# Side-chain changes in a minibinder against a DUF4325 domain

Target, a DUF4325 domain-containing protein from Alphaproteobacteria: MAAIDLEELTQGKVHNLSGRLRGIAARERFGLDGLDGSGDPVEIRIPDYIYAVTPSFIQGLLGPTLKSLHFDVKAFRDSYRFVAPAVVLEQLERGISAITTSRDIAEIR

Starting binder, 91 residues: SDIDEIRAAFDAGDLEQVYRLARRTIRRLLREFEAIRNPTPEAALILEQAEDTRTVLRELKKQGLPRAPVESFIDQFDKFLRRVADWRRRN

The predicted pose of the binder on its target:
């Protein structure tokens, strides 16, 4: 299982994860394209001081993964694990579900 | 400026006023950028960021406006408003 710690991005200074471009940059920094191709499960740790993750950030970070899994949420849950505050886990679930049900084709392709 | 009023409210401990002032500024930005016909990619990104900021602010309110997260929000909001001001000078 590959482990990714978003503390490397936030460094105690940023308390929310927002912005599609910032999500894309995070995806690139941690090499998620490569990890998705490898078939290894991925663990993403989100620091305890993060209180919000926005749909746009989730789309930038995870949109290509969800597309590669044909928007199969069960397959996604088998491939990705989150260690995060409870409110953030709820936001992730809502954001991932929104991507799988009302896709932005231009952003995901 | 809007950010100066927000910081003054924060320094006074009036976190509900921080919320109200930030919401007002965000609503104004949303109206402005939603009205743009055929937006450039940069204008579209600003609109997206305004929508994200509204989401973050709603979460802060839901969680009771805790002081440290509100301060962090204000710092990020300041940077966003500077980006908007820069865009306005060029457009």
């Amino acid at each position: 299982m590959a482990a990714i710690d978003l503390e490397e991005l936030t460094q105690g200074k940023v308390h929310n994860l927002s912005g599609r471009l910032r999500g894309i940059a995070a995806r690139e920094r941690f090499g998620l394209d490569g990890l998705d191709g490898s078939g290894d499960p991925v663990e993403i740790r989100i620091p305890d001081y993060i209180y919000a993750v926005t749909p746009s950030f989730i789309q930038g970070l995870l949109g290509p993964t969800l597309k590669s899994l044909h928007f199969d949420v069960k397959a996604f849950r088998d491939s990705y694990r989150f260690v995060a505050p409870a409110v953030v886990l709820e936001q992730l679930e809502r954001g991932i579900s929104a991507i799988t049900t009302s896709r932005d084709i231009a952003e995901i392709r | 400026s809007d950010i100066d009023e927000i910081r003054a409210a924060f320094d006074a401990g009036d976190l509900e006023q921080v919320y109200r002032l930030a919401r007002r500024t965000i609503r104004r930005l949303l109206r402005e950028f939603e009205a743009i016909r055929n937006p450039t990619p940069e204008a579209a990104l600003i609109l997206e960021q305004a929508e994200d900021t509204r989401t973050v602010l709603r979460e802060l309110k839901k969680q009771g406006l805790p002081r440290a997260p509100v301060e962090s929000f204000i710092d990020q909001f300041d940077k966003f408003l500077r980006r908007v001001a820069d865009w306005r000078r060029r457009n």

The site comprised target loop residues, including H15, N16, S18, G19, Y51, A52 and T54, and helical residues, including R20, L21, P55, S56, V87 and Q91. The starting binder met this surface with its third and fourth helices. All structures and binding effects described here were computed, and experiments would be needed to confirm them.

Each step was compared with the baseline, the best design up to that point. Changes always refer to binder residues.

## Step 1. P69L

When introduced into the starting binder, P69L greatly impaired predicted binding. P69, in helix 4, had rested against target Y51, whereas the leucine variant could not be placed reliably on the target. Leucine is also nonpolar, so its longer, branched shape may have fitted poorly beside the ring. The proline was kept.

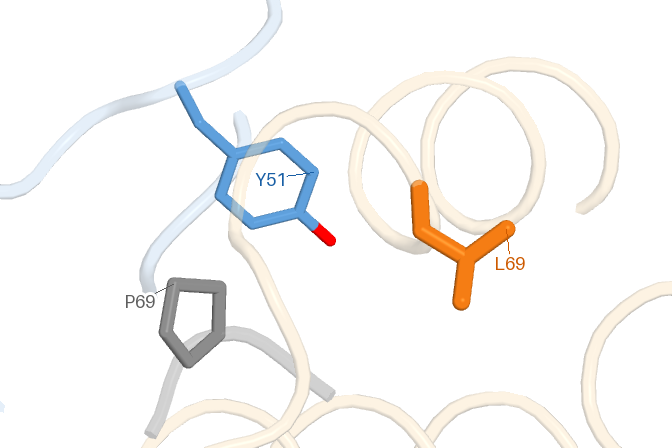
P69L laid onto the baseline pose beside target Y51, with the old side chain in gray, the new one in orange and the target in blue. Throughout, dashed lines are the polar contacts of just the one model drawn; a bond that most other predictions lack is treated as absent in the text.

## Step 2. E48N

With E48N in the binder, binding was predicted to weaken. E48, in helix 3, had formed a salt bridge with target R20 and lain against R20 and S56. The shorter, neutral asparagine made no lasting contact, which suggested that charge, reach or both mattered here. The change was dropped.

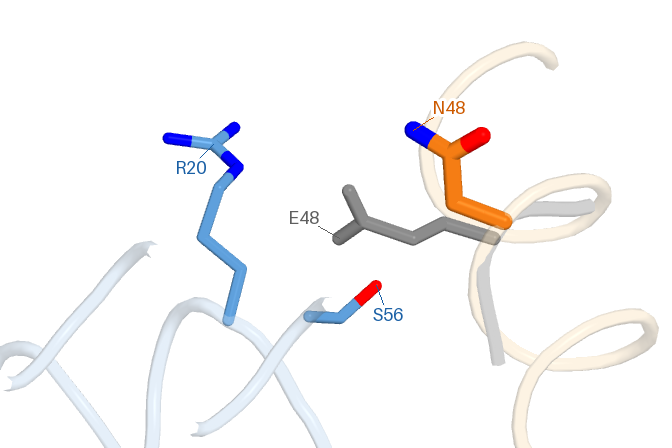
E48N with target R20 and S56.

## Step 3. P39R

After P39R, the predicted affinity was much lower. P39 lay in a binder loop with no persistent target contact, yet the variant had no dependable binding pose. The contacts did not explain this, although proline restricts the backbone and may have helped position the adjoining helices. The baseline was retained.

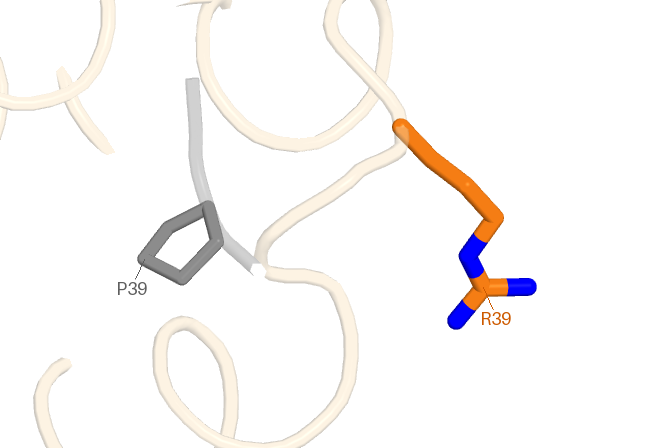
P39R laid onto the baseline pose, with no target residue near enough to be drawn.

## Step 4. T25V+V56A+P69I+S72D

In the T25V+V56A+P69I+S72D variant, the binder's modelled hold on the target was far weaker. V56 in helix 3 had packed against target N16 and Y51. In helix 4, P69 had touched target Y51 and S72 had hydrogen-bonded to target H15, while T25 in helix 2 lay outside the interface. No reliable pose emerged. Less bulk at 56, branching at 69 or a new charge at 72 could each have contributed, and the set was discarded.

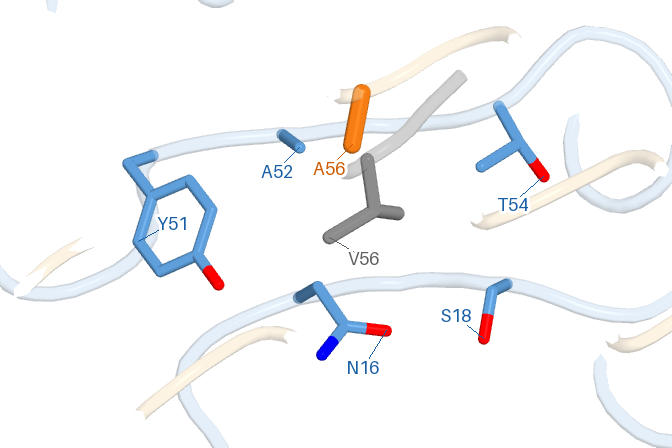
V56A among target N16, S18, Y51, A52 and T54.

## Step 5. E48L

For E48L, the computed verdict on binding was strongly unfavorable. Leucine still lay against target R20 and S56, and binder Q63 gained packing on target Y51, but the salt bridge was gone. Since both a neutral polar residue and a hydrophobic one had fared worse here, the negative charge facing R20 was probably what mattered. E48 stayed.

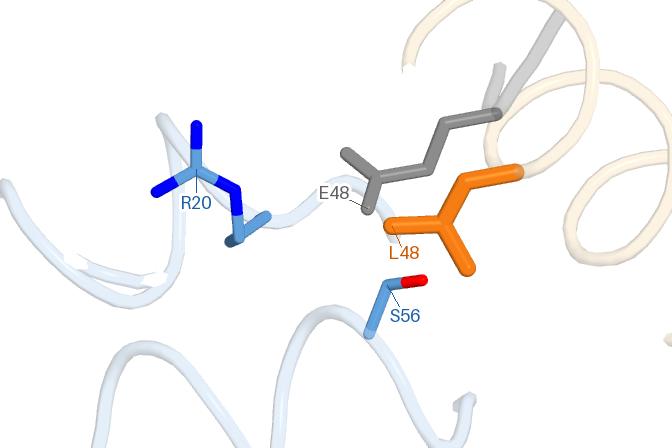
E48L with target R20 and S56.

## Step 6. L45N+E59A+L60Q+Q76I

L45N+E59A+L60Q+Q76I was predicted to make the binder looser than the baseline. In helix 3, N45 lost the leucine's contact with target L21, and Q60 lost the contact with target Y51. E59 had packed on target A52, hydrogen-bonded to Q91 and paired with R94, whereas alanine only grazed the surface. In helix 4, I76 gave up the glutamine's hydrogen bond to target N16. Binder Q63 gained packing on target Y51, which apparently could not offset these combined losses. None of the changes was kept.

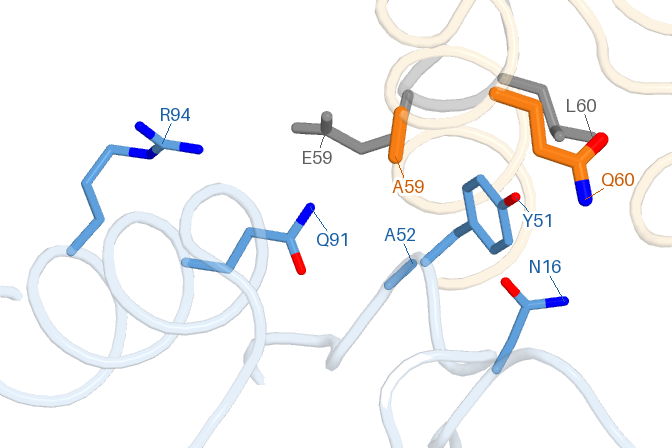
E59A and L60Q with target N16, Y51, A52, Q91 and R94.

## Step 7. T55I

Introducing T55I improved predicted binding. T55, in helix 3, had touched target T54, and isoleucine kept that contact while also reaching target P55. It retains threonine's branching but replaces the hydroxyl with a larger hydrocarbon group, which plausibly suited the nonpolar proline ring. Elsewhere, binder Q63 traded its hydrogen bond to the backbone of target Y51 for packing on that residue, and binder L45 lost contact with target L21. This variant became the baseline.

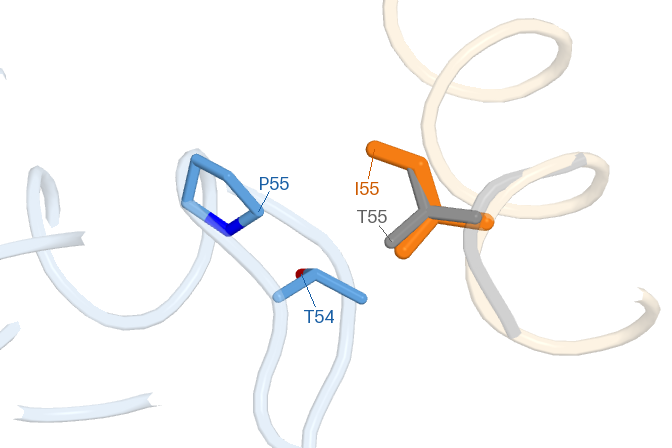
T55I beside target T54 and P55.

## Step 8. Q63Y

When Q63Y was added, binding was expected to weaken sharply. Q63, in helix 3, had lain against target Y51, but the tyrosine variant had no well-defined pose. Aromatic rings can stack favorably, yet this one may have been too bulky and rigid for the space. The T55I baseline stood.

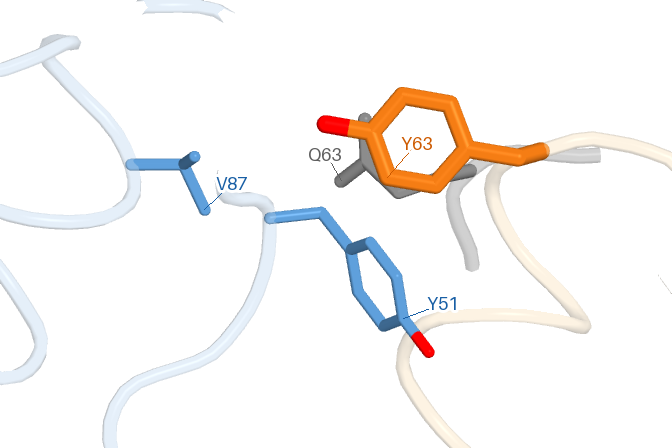
Q63Y with target Y51 and V87.

## Step 9. D52N+P69N+S72R+F73W

After D52N+P69N+S72R+F73W, the computed affinity was far lower. D52, in helix 3, had packed against target S18 and T54 and hydrogen-bonded to T54, S56 and the G19 backbone. Asparagine lacks the charge that strengthens such bonds. In helix 4, P69 had contacted target H15 and Y51, S72 had bonded to target H15, and F73 had only brushed target Y51. With no trustworthy pose, a disturbed D52 network could not be distinguished from crowding or altered polarity in helix 4. The set was dropped.

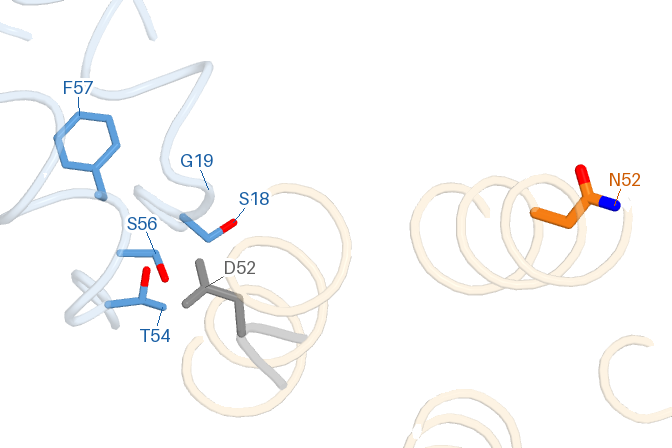
D52N laid onto the baseline pose with target S18, G19, T54, S56 and F57.

## Step 10. N38D+A44E+V56I+A68K

In the N38D+A44E+V56I+A68K variant, the predicted hold on the target was much weaker. I56 touched target N16 and Y51, as valine had. The new charges at 38 in the loop, 44 in helix 3 and 68 in helix 4 found no steady partners, and the faint contact of A68 with target H15 disappeared. The binder also shifted: its R7 met target Y51 and its E48 bonded to the target R20 backbone, while its P69 left target H15 and Y51 and its E59 left target A52. The cause of the shift was unclear, and the baseline was kept.

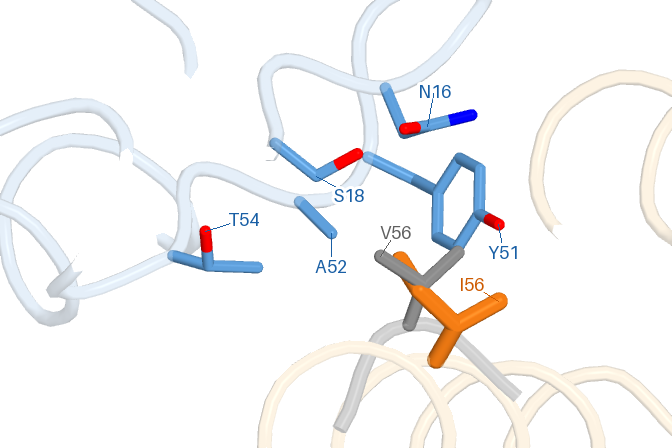
V56I among target N16, S18, Y51, A52 and T54.

## Step 11. E48D+D52H+L60V+P69V

The modelled verdict on E48D+D52H+L60V+P69V was strongly unfavorable. Aspartate shortened the acid facing target R20, and histidine put a ring in place of the carboxylate bonded to target G19, T54 and S56. Valines replaced L60 and P69, both of which had lain on target Y51. The variant could not be positioned with confidence, so no single change could be blamed, and all were discarded.

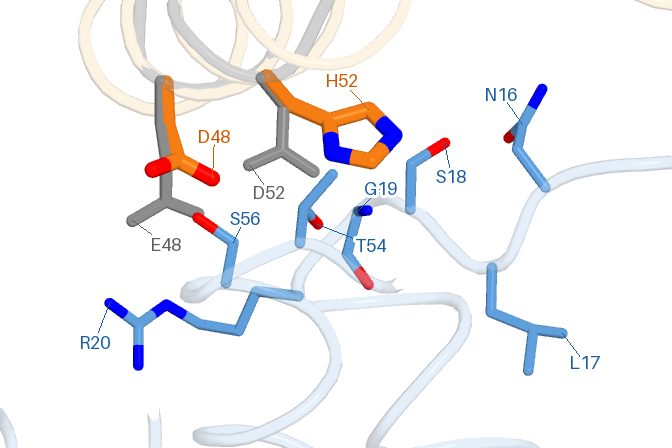
D52H and E48D laid onto the baseline pose with target S18, G19, R20, T54 and S56.

## Step 12. E48T+V56I+L60Q+P69K

By prediction, E48T+V56I+L60Q+P69K made the binder looser than the baseline. T48 lost the salt bridge to target R20 and only skimmed target S56. I56 added contact with target T54, and Q60 both packed on and hydrogen-bonded to target Y51. K69 left that tyrosine but stayed on target H15 and bonded to the backbone of target Y49. Binder Q63 and L65 also made new contacts, while binder I55 left target T54 and binder S72 lost its bond to target H15. The missing salt bridge was a plausible cause, given steps 2 and 5, but was not isolated. The baseline remained.

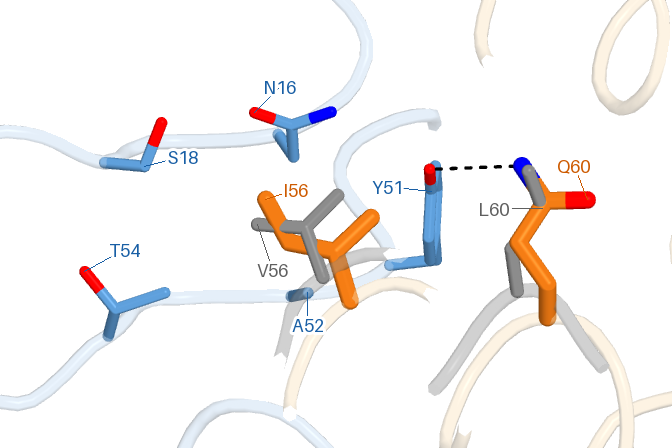
V56I and L60Q with target N16, S18, Y51, A52 and T54.

## Step 13. R7K+R24P+Q63M+P69M

When introduced together, R7K+R24P+Q63M+P69M improved predicted binding. Positions 7 in helix 1 and 24 in helix 2 had no steady target contact before or after. M63 packed on target Y51 and M69 on target H15 and Y51, the same partners as before. Binder E48 lost its packing on target R20 but kept the salt bridge. Flexible, unbranched methionines may have conformed better to the rings, although the contacts did not show this and no change could be credited alone. All four were carried into the new baseline.

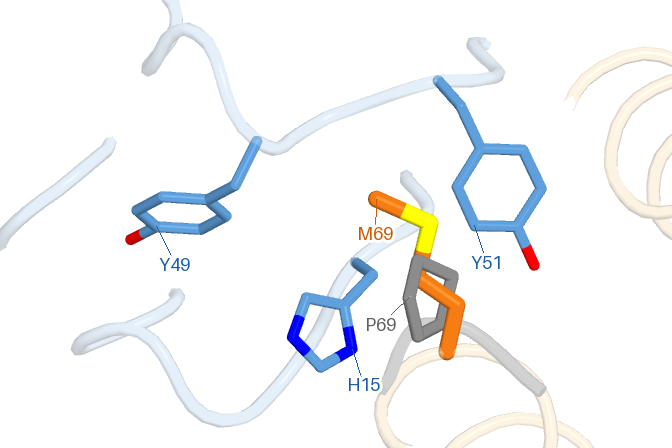
P69M with target H15, Y49 and Y51.

## Step 14. K79G

With K79G added, binding was predicted to weaken greatly. K79, in helix 4, had no lasting target contact, so direct interactions did not account for the variant's lack of a reliable pose. Glycine tends to destabilize helices and may have loosened the one carrying M69, S72 and Q76. The lysine was kept.

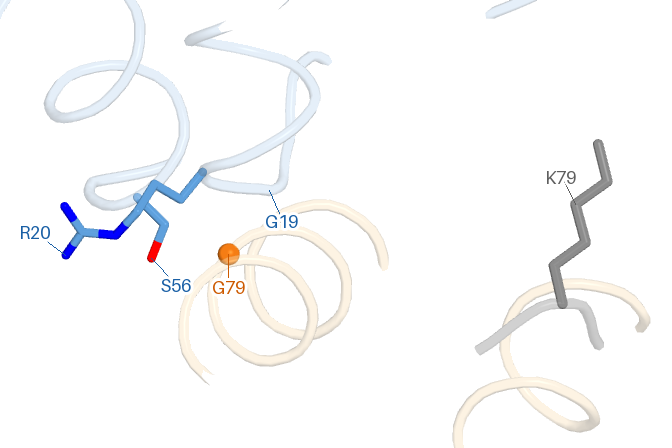
K79G laid onto the baseline pose with target G19, R20 and S56.

## Step 15. E34R

After E34R, the modelled affinity was much lower. Neither residue at this helix 2 position contacted the target steadily, but the pose moved. Binder K7 took over target H15 and Y51 from binder M69, and binder E59 left target A52. This resembled the shift in step 10, though the contacts did not reveal how a charge reversal outside the interface produced it. The change was dropped.

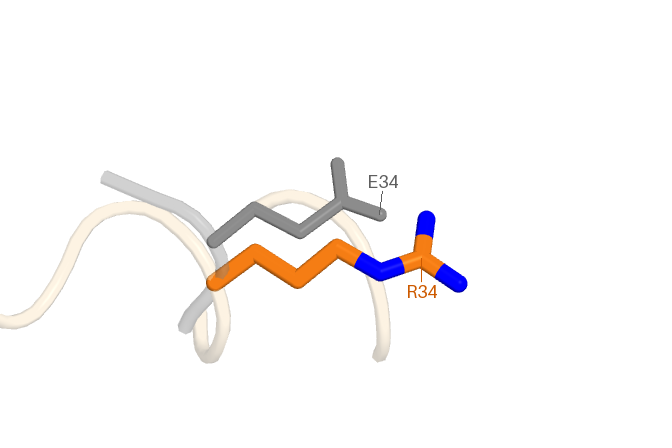
E34R with the baseline binder laid onto the variant's pose, and no target residue near enough to be drawn.

## Step 16. M69W

In the M69W variant, the computed hold on the target was far weaker. M69 had packed against target H15 and Y51, whereas tryptophan yielded no dependable pose. Its broad, rigid ring was probably hard to accommodate. Together with step 1, this suggested that shape mattered more here than hydrophobicity alone. M69 stayed.

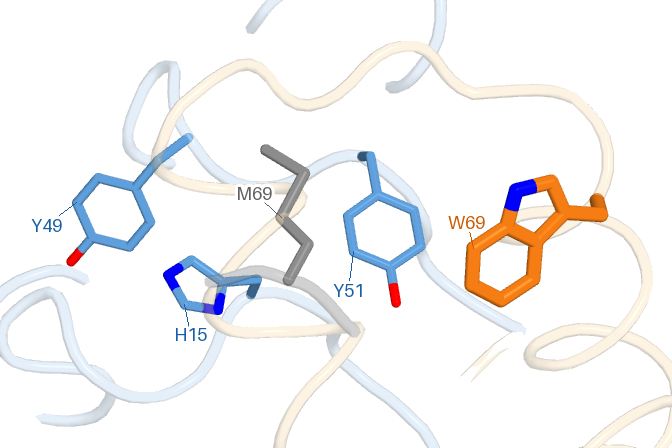
M69W laid onto the baseline pose with target H15, Y49 and Y51.

## Step 17. L60F

For L60F, the predicted verdict was strongly unfavorable. L60, in helix 3, had rested on target Y51, and with phenylalanine the complex could not be modelled confidently. As at positions 63 and 69, an aromatic ring may have overfilled the space around the tyrosine. The leucine was retained.

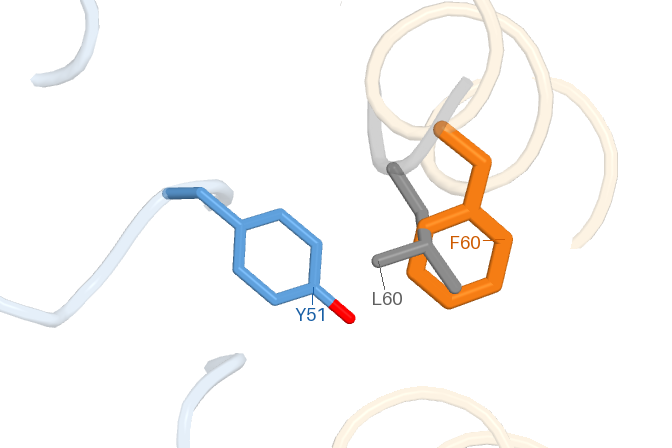
L60F beside target Y51.

## Step 18. F73M

F73M was predicted to leave the binder neither tighter nor looser than the baseline. Both side chains at this helix 4 position made only glancing contact with target Y51, which probably explained the tolerance. Binder L45 regained contact with target L21 without evident benefit, and the change was not adopted.

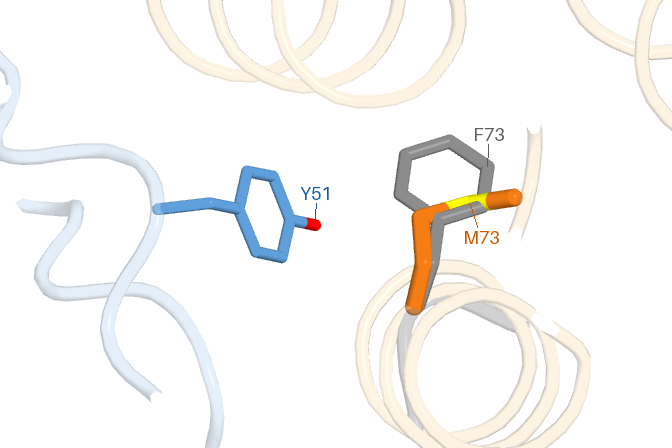
F73M near target Y51.

## Final design and the target's preferences

The best design came from step 13 and carried R7K+R24P+T55I+Q63M+P69M. Its interface was modelled with confidence, and it was predicted to bind far better than the starting binder.

Final binder: SDIDEIKAAFDAGDLEQVYRLARPTIRRLLREFEAIRNPTPEAALILEQAEDTRIVLRELKKMGLPRAMVESFIDQFDKFLRRVADWRRRN

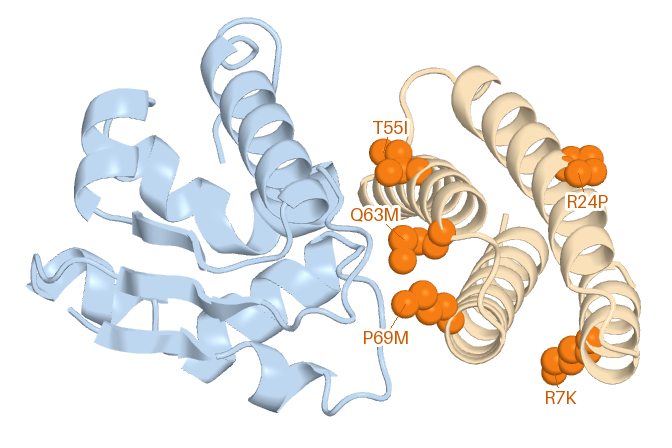
The final complex, with the target in pale blue, the binder in pale orange and the side chains that differ from the start as orange spheres.

The predictions favored a polar anchor beside a closely fitted nonpolar patch. On helix 3, they favored glutamate at 48 for the salt bridge to target R20, and isoleucine over threonine at 55 against target T54 and P55. Binder D52 supplied hydrogen bonds to target G19, T54 and S56. Target Y51 was surrounded by binder V56, L60, M63 and M69, with E59 alongside and L45 farther off on target R20. On helix 4, the polar S72 and Q76 bonded to target H15 and N16, respectively. The preferences at 45, 52, 56, 59, 72 and 76 were less certain, because these positions were changed only in combinations, and the benefit of the two methionines was likewise not isolated.

The predictions disfavored removing the charge at binder position 48, placing aromatic rings at 60, 63 or 69, and using leucine at 69. They also argued against treating positions outside the interface as free to vary, since P39R, K79G and E34R each greatly weakened modelled binding.